Mutating a helical minibinder against twitching motility protein PilT

The target is the bacterial twitching motility protein PilT, possibly a single domain of it.

Target sequence: MRVLIDTHAFLWWVEGDRPLAARARAALADQDNECLFSLASVWELAIKAGLGKLKLALPVRRYVVENVVANNFRLLEIRVPHLGRVESLPAHHGDPFDRLLIAQALEENLAVVTADPVFRKYGVKRIW

Starting binder sequence: SSEEEYKKVNGEIRKLYAMIREAVRSGKLTREEIKAMHEMLSDKQKRRVEISDRLDEEERRRRQ

Co-folded model of the target and the binder:
């Protein structure tokens, strides 16, 4: 199964924080799943780290690349169709990073590992 | 305790992340040796999932 990992789920999986629900951690540990981490989430990490709202043990570039490689995840690029989909999304969610993740999930037909139940309001399959 | 087991395995995972990072940066290990480290990481992550599932079950029993 192809799954998109949201920003917080990625951090929680890497660091071993315990807020991951059983279905989320089972999906991330399943080697038959293709796990994707979006450049939208990388951008969110860069902004939050630069503002001092998030502290990482490494610069964001190294943190992301090294942990994506270590976990055999794949980076998901942002493409013009993803951005176009954001324009037409209903106003259930105000966070621009989450709106882009929702748009990517719809365009690429991906389930999303996320604690945020609002993703289901868009018809996205949520794993949590 | 299951909580002690979780902390131990999570500490091992953190050490493996650091070891893989250094092995890749330094170039001192072969591709096969780095692949073996990734397999060790995957095994420990699966163990962490097992312990987490047990912690959830123990929590449900306490609330019933």
């Amino acid at each position: 199964m192809r799954v998109l990992i949201d920003t917080h789920a990625f951090l929680w999986w890497v660091e071993g924080d315990r807020p991951l629900a059983a279905r989320a951690r089972a999906a991330l540990a399943d080697q038959d799943n293709e796990c994707l981490f979006s450049l939208a989430s990388v951008w969110e990490l860069a902004i939050k780290a630069g503002l001092g709202k998030l502290k990482l043990a490494l610069p964001v570039r190294r943190y992301v690349v090294e942990n994506v490689v270590a976990n055999n995840f794949r980076l998901l690029e942002i493409r013009v169709p993803h951005l176009g989909r954001v324009e037409s999304l209903p106003a259930h969610h105000g966070d621009p990073f989450d709106r882009l993740l929702i748009a990517q999930a719809l365009e690429e037909n991906l389930a999303v590992v996320t604690a945020d139940p609002v993703f289901r309001k868009y018809g996205v399959k949520r794993i949590w | 305790s299951s909580e002690e087991e979780y902390k131990k395995v999570n500490g091992e995972i953190r050490k493996l992340y650091a070891m893989i990072r250094e092995a890749v940066r330094s170039g001192k290990l072969t591709r096969e040796e780095i692949k073996a480290m990734h397999e060790m990481l995957s095994d420990k992550q699966k163990r962490r999932v097992e312990i987490s599932d047990r912690l959830d079950e123990e929590e449900r029993r306490r609330r019933q």

All structures and effects on binding described here are computed predictions, not laboratory measurements.

The first design combines Y6H and R14K in the binder's first helix. Y6 hydrogen bonds to the backbone of target G16, while R14 lies against target E15, forming a salt bridge and a backbone hydrogen bond. The pair is predicted to be beneficial and becomes the incumbent, the design against which later mutations are judged. K14 keeps the salt bridge, H6 only grazes target G16 and R18, and binder R48, L55 and D56 gain contacts with that same loop. Closer seating of the second helix may explain the gain, which cannot be assigned to either mutation alone.

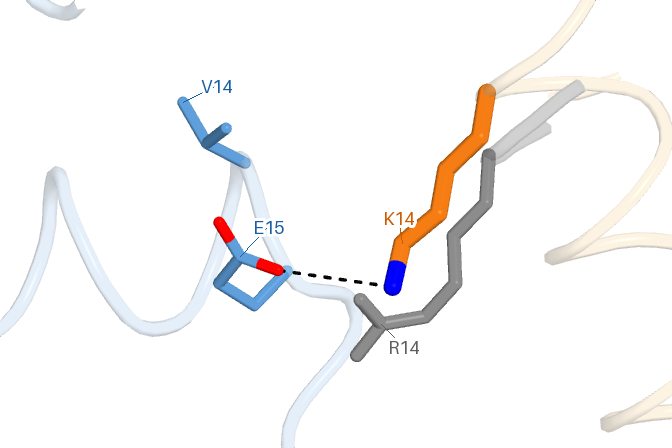
R14K beside target V14 and E15, with the old side chain gray, the new one orange and target residues blue. Only one of the repeated predictions is pictured each time, with dashes for its possible hydrogen bonds; the description keeps to bonds found in a majority of the models.

H38W, R48S and V49W alter the second helix. H38 contacts target A70 and bonds to its backbone, R48 bonds to the backbone of target W13 and touches G16, and V49 rests against target W13 and R25. The combination is predicted to be strongly deleterious. No reliable binding geometry emerges, so the cause is uncertain, although two bulky rings and a lost arginine could each disturb the fit.

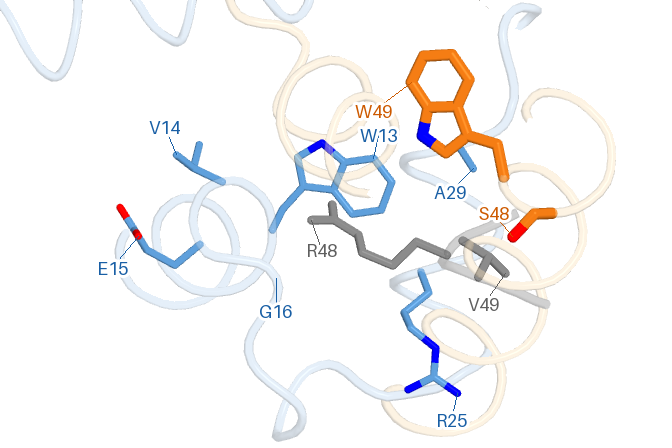
R48S and V49W, overlaid on the incumbent's pose, with target W13, V14, E15, G16, R25 and A29.

The next design pairs R21K with R48I, replacing the arginine that forms a salt bridge with target E66 and the one that reaches target W13 and G16. It is expected to reduce affinity sharply, and again the binder cannot be placed with confidence. Lysine preserves the charge at 21, whereas isoleucine offers no side-chain hydrogen bond at 48, making R48I the likelier, though unproven, cause.

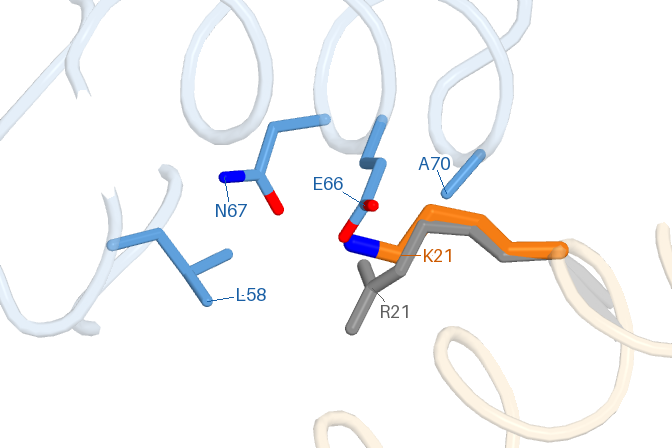
R21K, overlaid on the incumbent's pose, with target L58, E66, N67 and A70.

S42A removes a hydroxyl that hydrogen bonds to target Q31. The mutation is predicted to be neutral and is not retained. A42 still touches Q31, although binder K46 also loses its bond to that residue. These bonds appear to add little, perhaps because water can replace them.

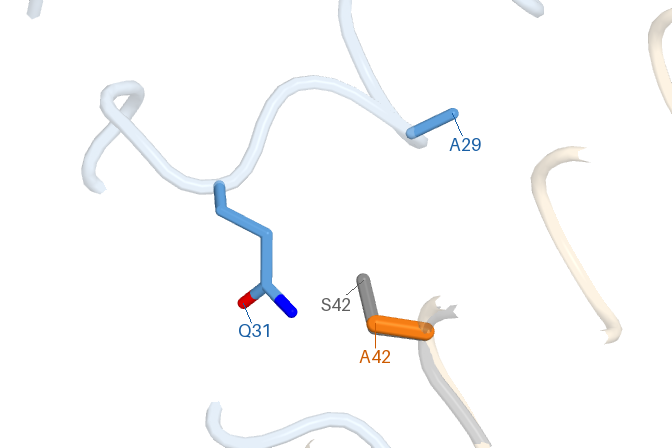
S42A with target A29 and Q31.

N10H and Q45L replace two amides. N10 bonds to the backbone of target E15, and Q45 lies against target W13 while bonding to N71. The modelled interface deteriorates markedly. H10 keeps the backbone bond and L45 still meets W13, but the bond to N71 disappears, as do the contacts of binder K14 with E15. The histidine may displace K14, or the leucine may leave N71 unsatisfied; this design cannot separate the two.

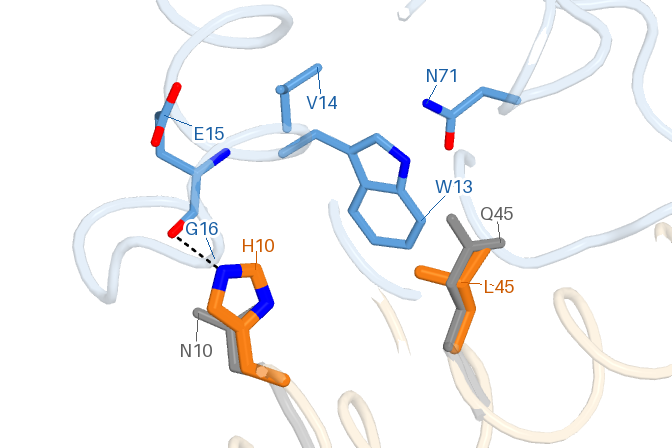
N10H and Q45L with target W13, V14, E15, G16 and N71.

R21V, made alone, exchanges the arginine paired with target E66 for a small hydrophobic residue. It is predicted to stabilize the complex and joins the incumbent. V21 remains in contact with E66 without the salt bridge, and no new contact explains the gain. Possibly a compact side chain covers this patch without the cost of immobilizing a long, flexible one.

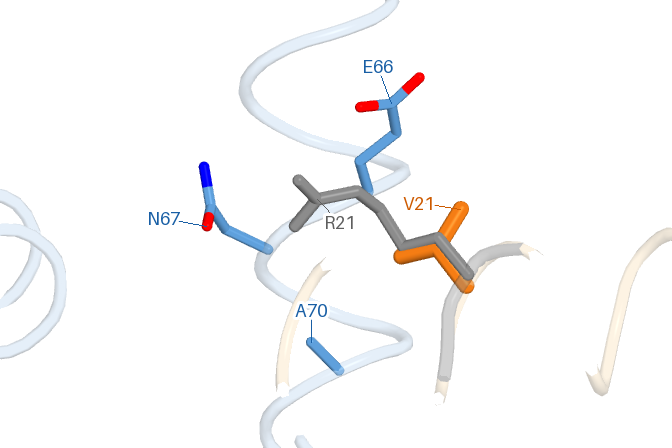
R21V with target E66, N67 and A70.

In the design carrying L41F and E59V, the original leucine only brushes target A70 and N71, and the glutamate forms a salt bridge with target R18. A large loss of affinity is expected. F41 now presses against A70 and N71, while V59 has no lasting partner. Binder Y17 shifts toward target E66 and N67, giving up its contact with V14 and its bond to N71. The phenylalanine may crowd Y17 out of place, though the lost salt bridge could also contribute.

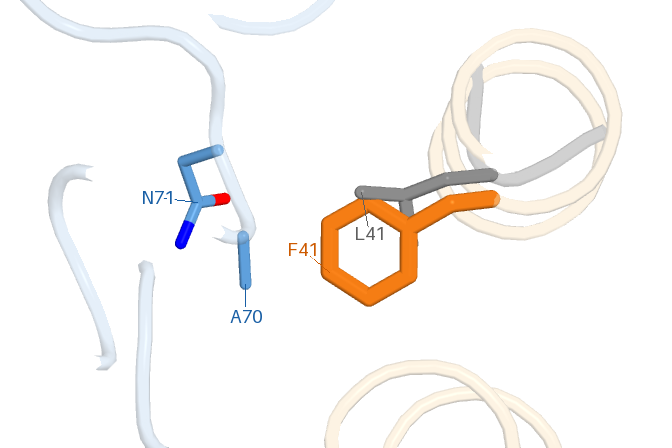
L41F with target A70 and N71.

H38L tests a histidine that, in the incumbent, bonds to the backbone of target V69 and A70 and touches N72. The mutation is predicted to destabilize the complex severely. L38 makes only a nonpolar contact with A70, and binder V24 and K46 lose their packing against target V69 and Q31, respectively. Backbone carbonyls near the end of a helix often lack partners, so this site probably needs a well-fitted hydrogen-bond donor.

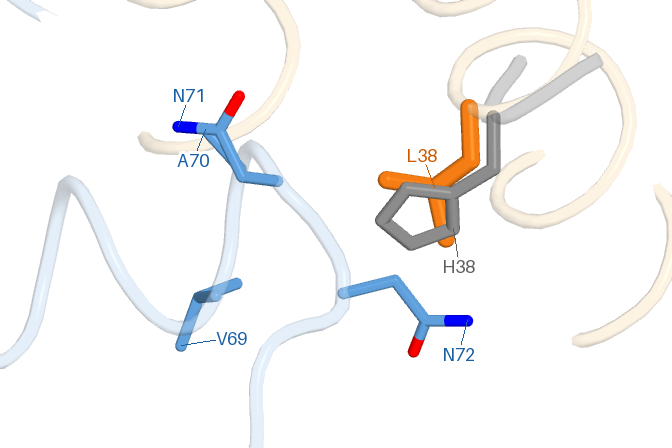
H38L with target V69, A70, N71 and N72.

L29V, L41V and D53N are introduced together. L29 sits in the binder's loop without steady target contact, L41 skims target A70 and N71, and D53 forms a salt bridge with target R25. The modelled interface improves, and all three pass into the incumbent. V29 still has no partner, V41 lightly touches A70, and N53 holds R25 through a hydrogen bond. Binder H6 gains a bond to the backbone of target G16, while H38 loses its bond to A70. These changes do not clearly explain the gain, but a charge at 53 seems dispensable.

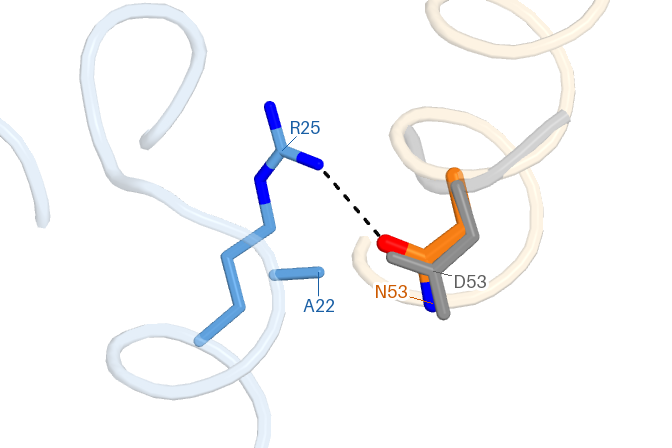
D53N with target A22 and R25.

H6D and R48L both affect residues facing the target loop from G16 to R18. H6 now contacts all three loop residues, and R48 has a salt bridge with target D17 besides its bond to the W13 backbone. The predicted effect is strongly deleterious, with no dependable placement of the binder. An aspartate near D17 may be repelled just as the compensating positive charge is removed. Every design lacking R48 so far has fared this badly, though each carries other mutations.

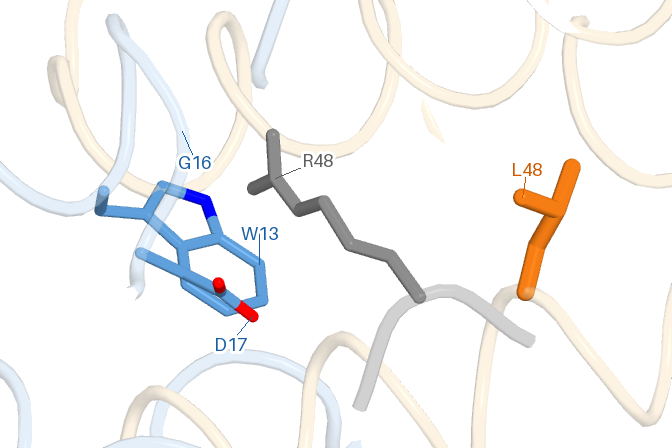
R48L, overlaid on the incumbent's pose, with target W13, G16 and D17.

I20K puts a charge in place of a first-helix isoleucine that rests on target A70. Predicted affinity is essentially unchanged, and the incumbent stands. K20 keeps that contact and bonds to target N72 and the backbone of V69 and A70, while binder H38 trades its bond to V69 for one to N72. The lysine seems largely to take over the histidine's role, so additional hydrogen bonds bring no net benefit.

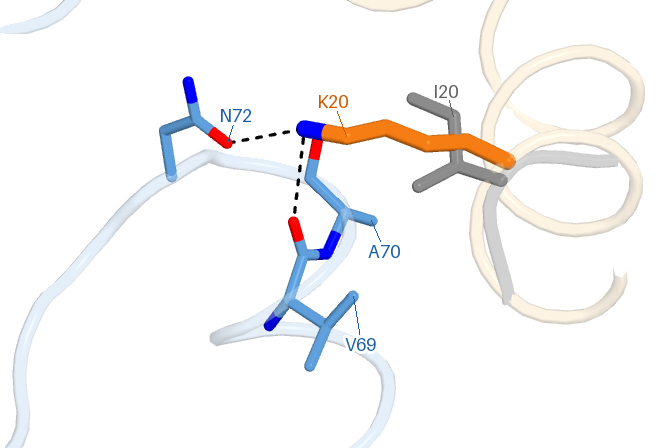
I20K with target V69, A70 and N72.

D56Q neutralizes a second-helix aspartate that forms salt bridges with both target R18 and R25. This single mutation is expected to reduce affinity drastically, and the model no longer settles on a credible complex. Glutamine can hydrogen bond, but it is longer and uncharged, which suggests that the two arginines need a compact negative group between them.

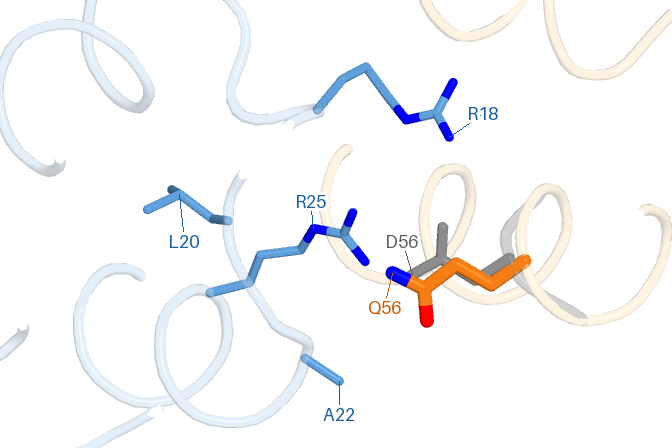
D56Q, overlaid on the incumbent's pose, with target R18, L20, A22 and R25.

N53P replaces the asparagine bonded to target R25, one helical turn from binder D56. The modelled interface deteriorates substantially. P53 scarcely reaches R25, and more distant interactions vanish, including those of binder K46 with target Q31 and the bond from binder H6 to target G16. Proline lacks a backbone amide hydrogen and probably distorts the helix.

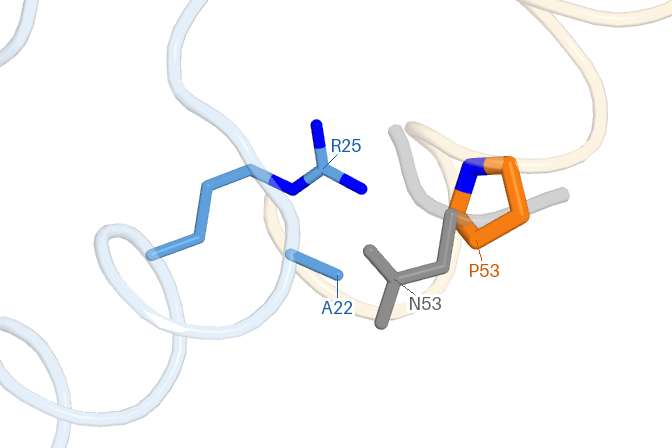
N53P with target A22 and R25.

K46Y and N53E change the lysine that touches and bonds to target Q31, along with the asparagine bonded to target R25. Together they are predicted to be deleterious. Y46 finds no steady partner, and E53 makes only glancing contact with target A22 and R25. Since aspartate and asparagine both engage R25, glutamate may simply be too long, although the loss of K46 could account for the outcome.

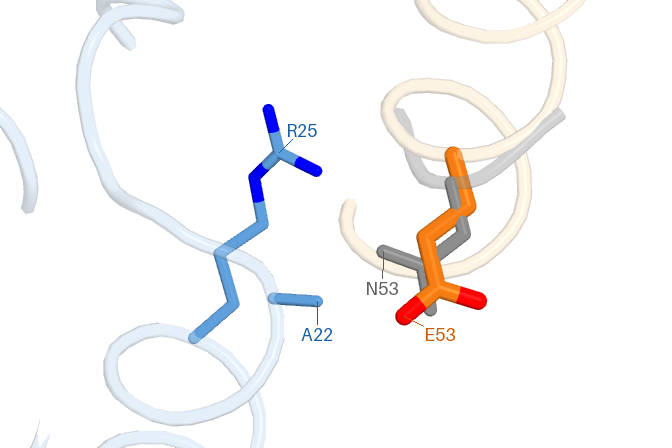
N53E with target A22 and R25.

V49Y enlarges the valine lying against target W13 and R25. It is predicted to destabilize the complex greatly, leaving no trustworthy bound arrangement. Together with the earlier design containing V49W, this suggests that the space is too tight for an aromatic ring.

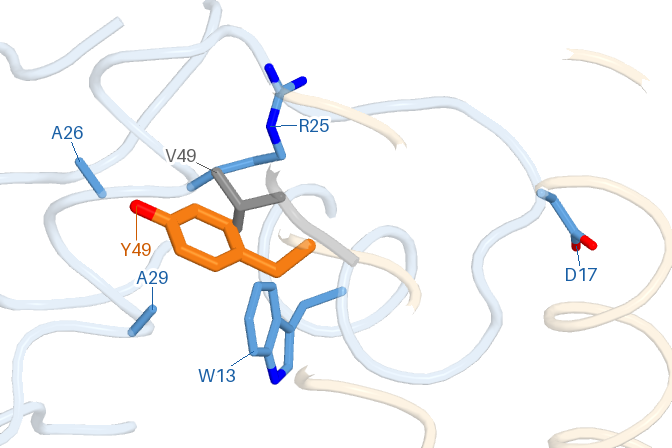
V49Y, overlaid on the incumbent's pose, with target W13, D17, R25, A26 and A29.

I20F places a ring where isoleucine meets target A70. Affinity is expected to fall, and the mutation is not kept. F20 still contacts A70, but binder H6 loses its bond to target G16, and binder V24 and K46 lose their packing against target V69 and Q31. Because flexible lysine is tolerated here, rigid bulk is the likelier problem.

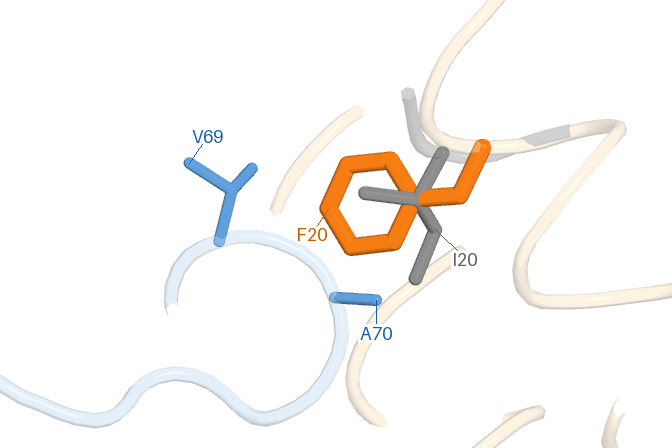
I20F with target V69 and A70.

The best design overall carries Y6H, R14K, R21V, L29V, L41V and D53N. It has a confidently modelled interface and is predicted to bind far better than the starting binder.

Final binder sequence: SSEEEHKKVNGEIKKLYAMIVEAVRSGKVTREEIKAMHEMVSDKQKRRVEISNRLDEEERRRRQ

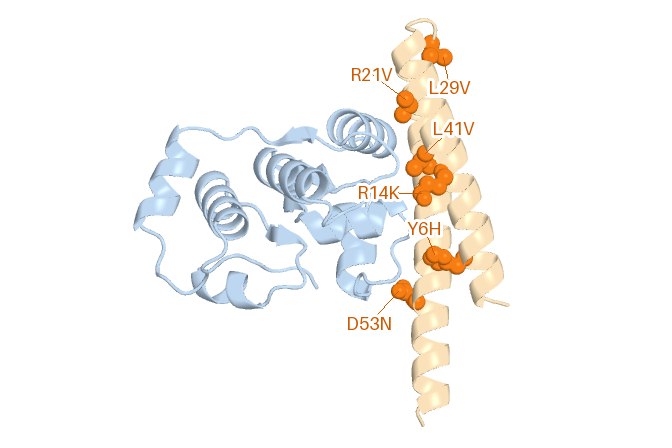
The final complex, with the target pale blue, the binder pale orange and side chains that differ from the start as orange spheres.

The predictions favor a binder with aspartate at 56 to pair with target R18 and R25, a small hydrophobic residue at 49 against target W13, and histidine at 38 to bond to the backbone near target V69. Valine is preferred to arginine at 21, beside target E66. Evidence from combined mutations also supports arginine at 48 and histidine at 6 for the target's G16 loop, asparagine at 10 and lysine at 14 for target E15, a short polar residue at 53, and a small one at 41. Binder Y17 and Q45 both bond to target N71, although neither is tested alone. Position 42 tolerates alanine, and position 20 tolerates lysine. The predictions disfavor aromatic bulk at 20, 49 and possibly 41, proline at 53, and nonpolar replacements for residues that bond to the target's backbone.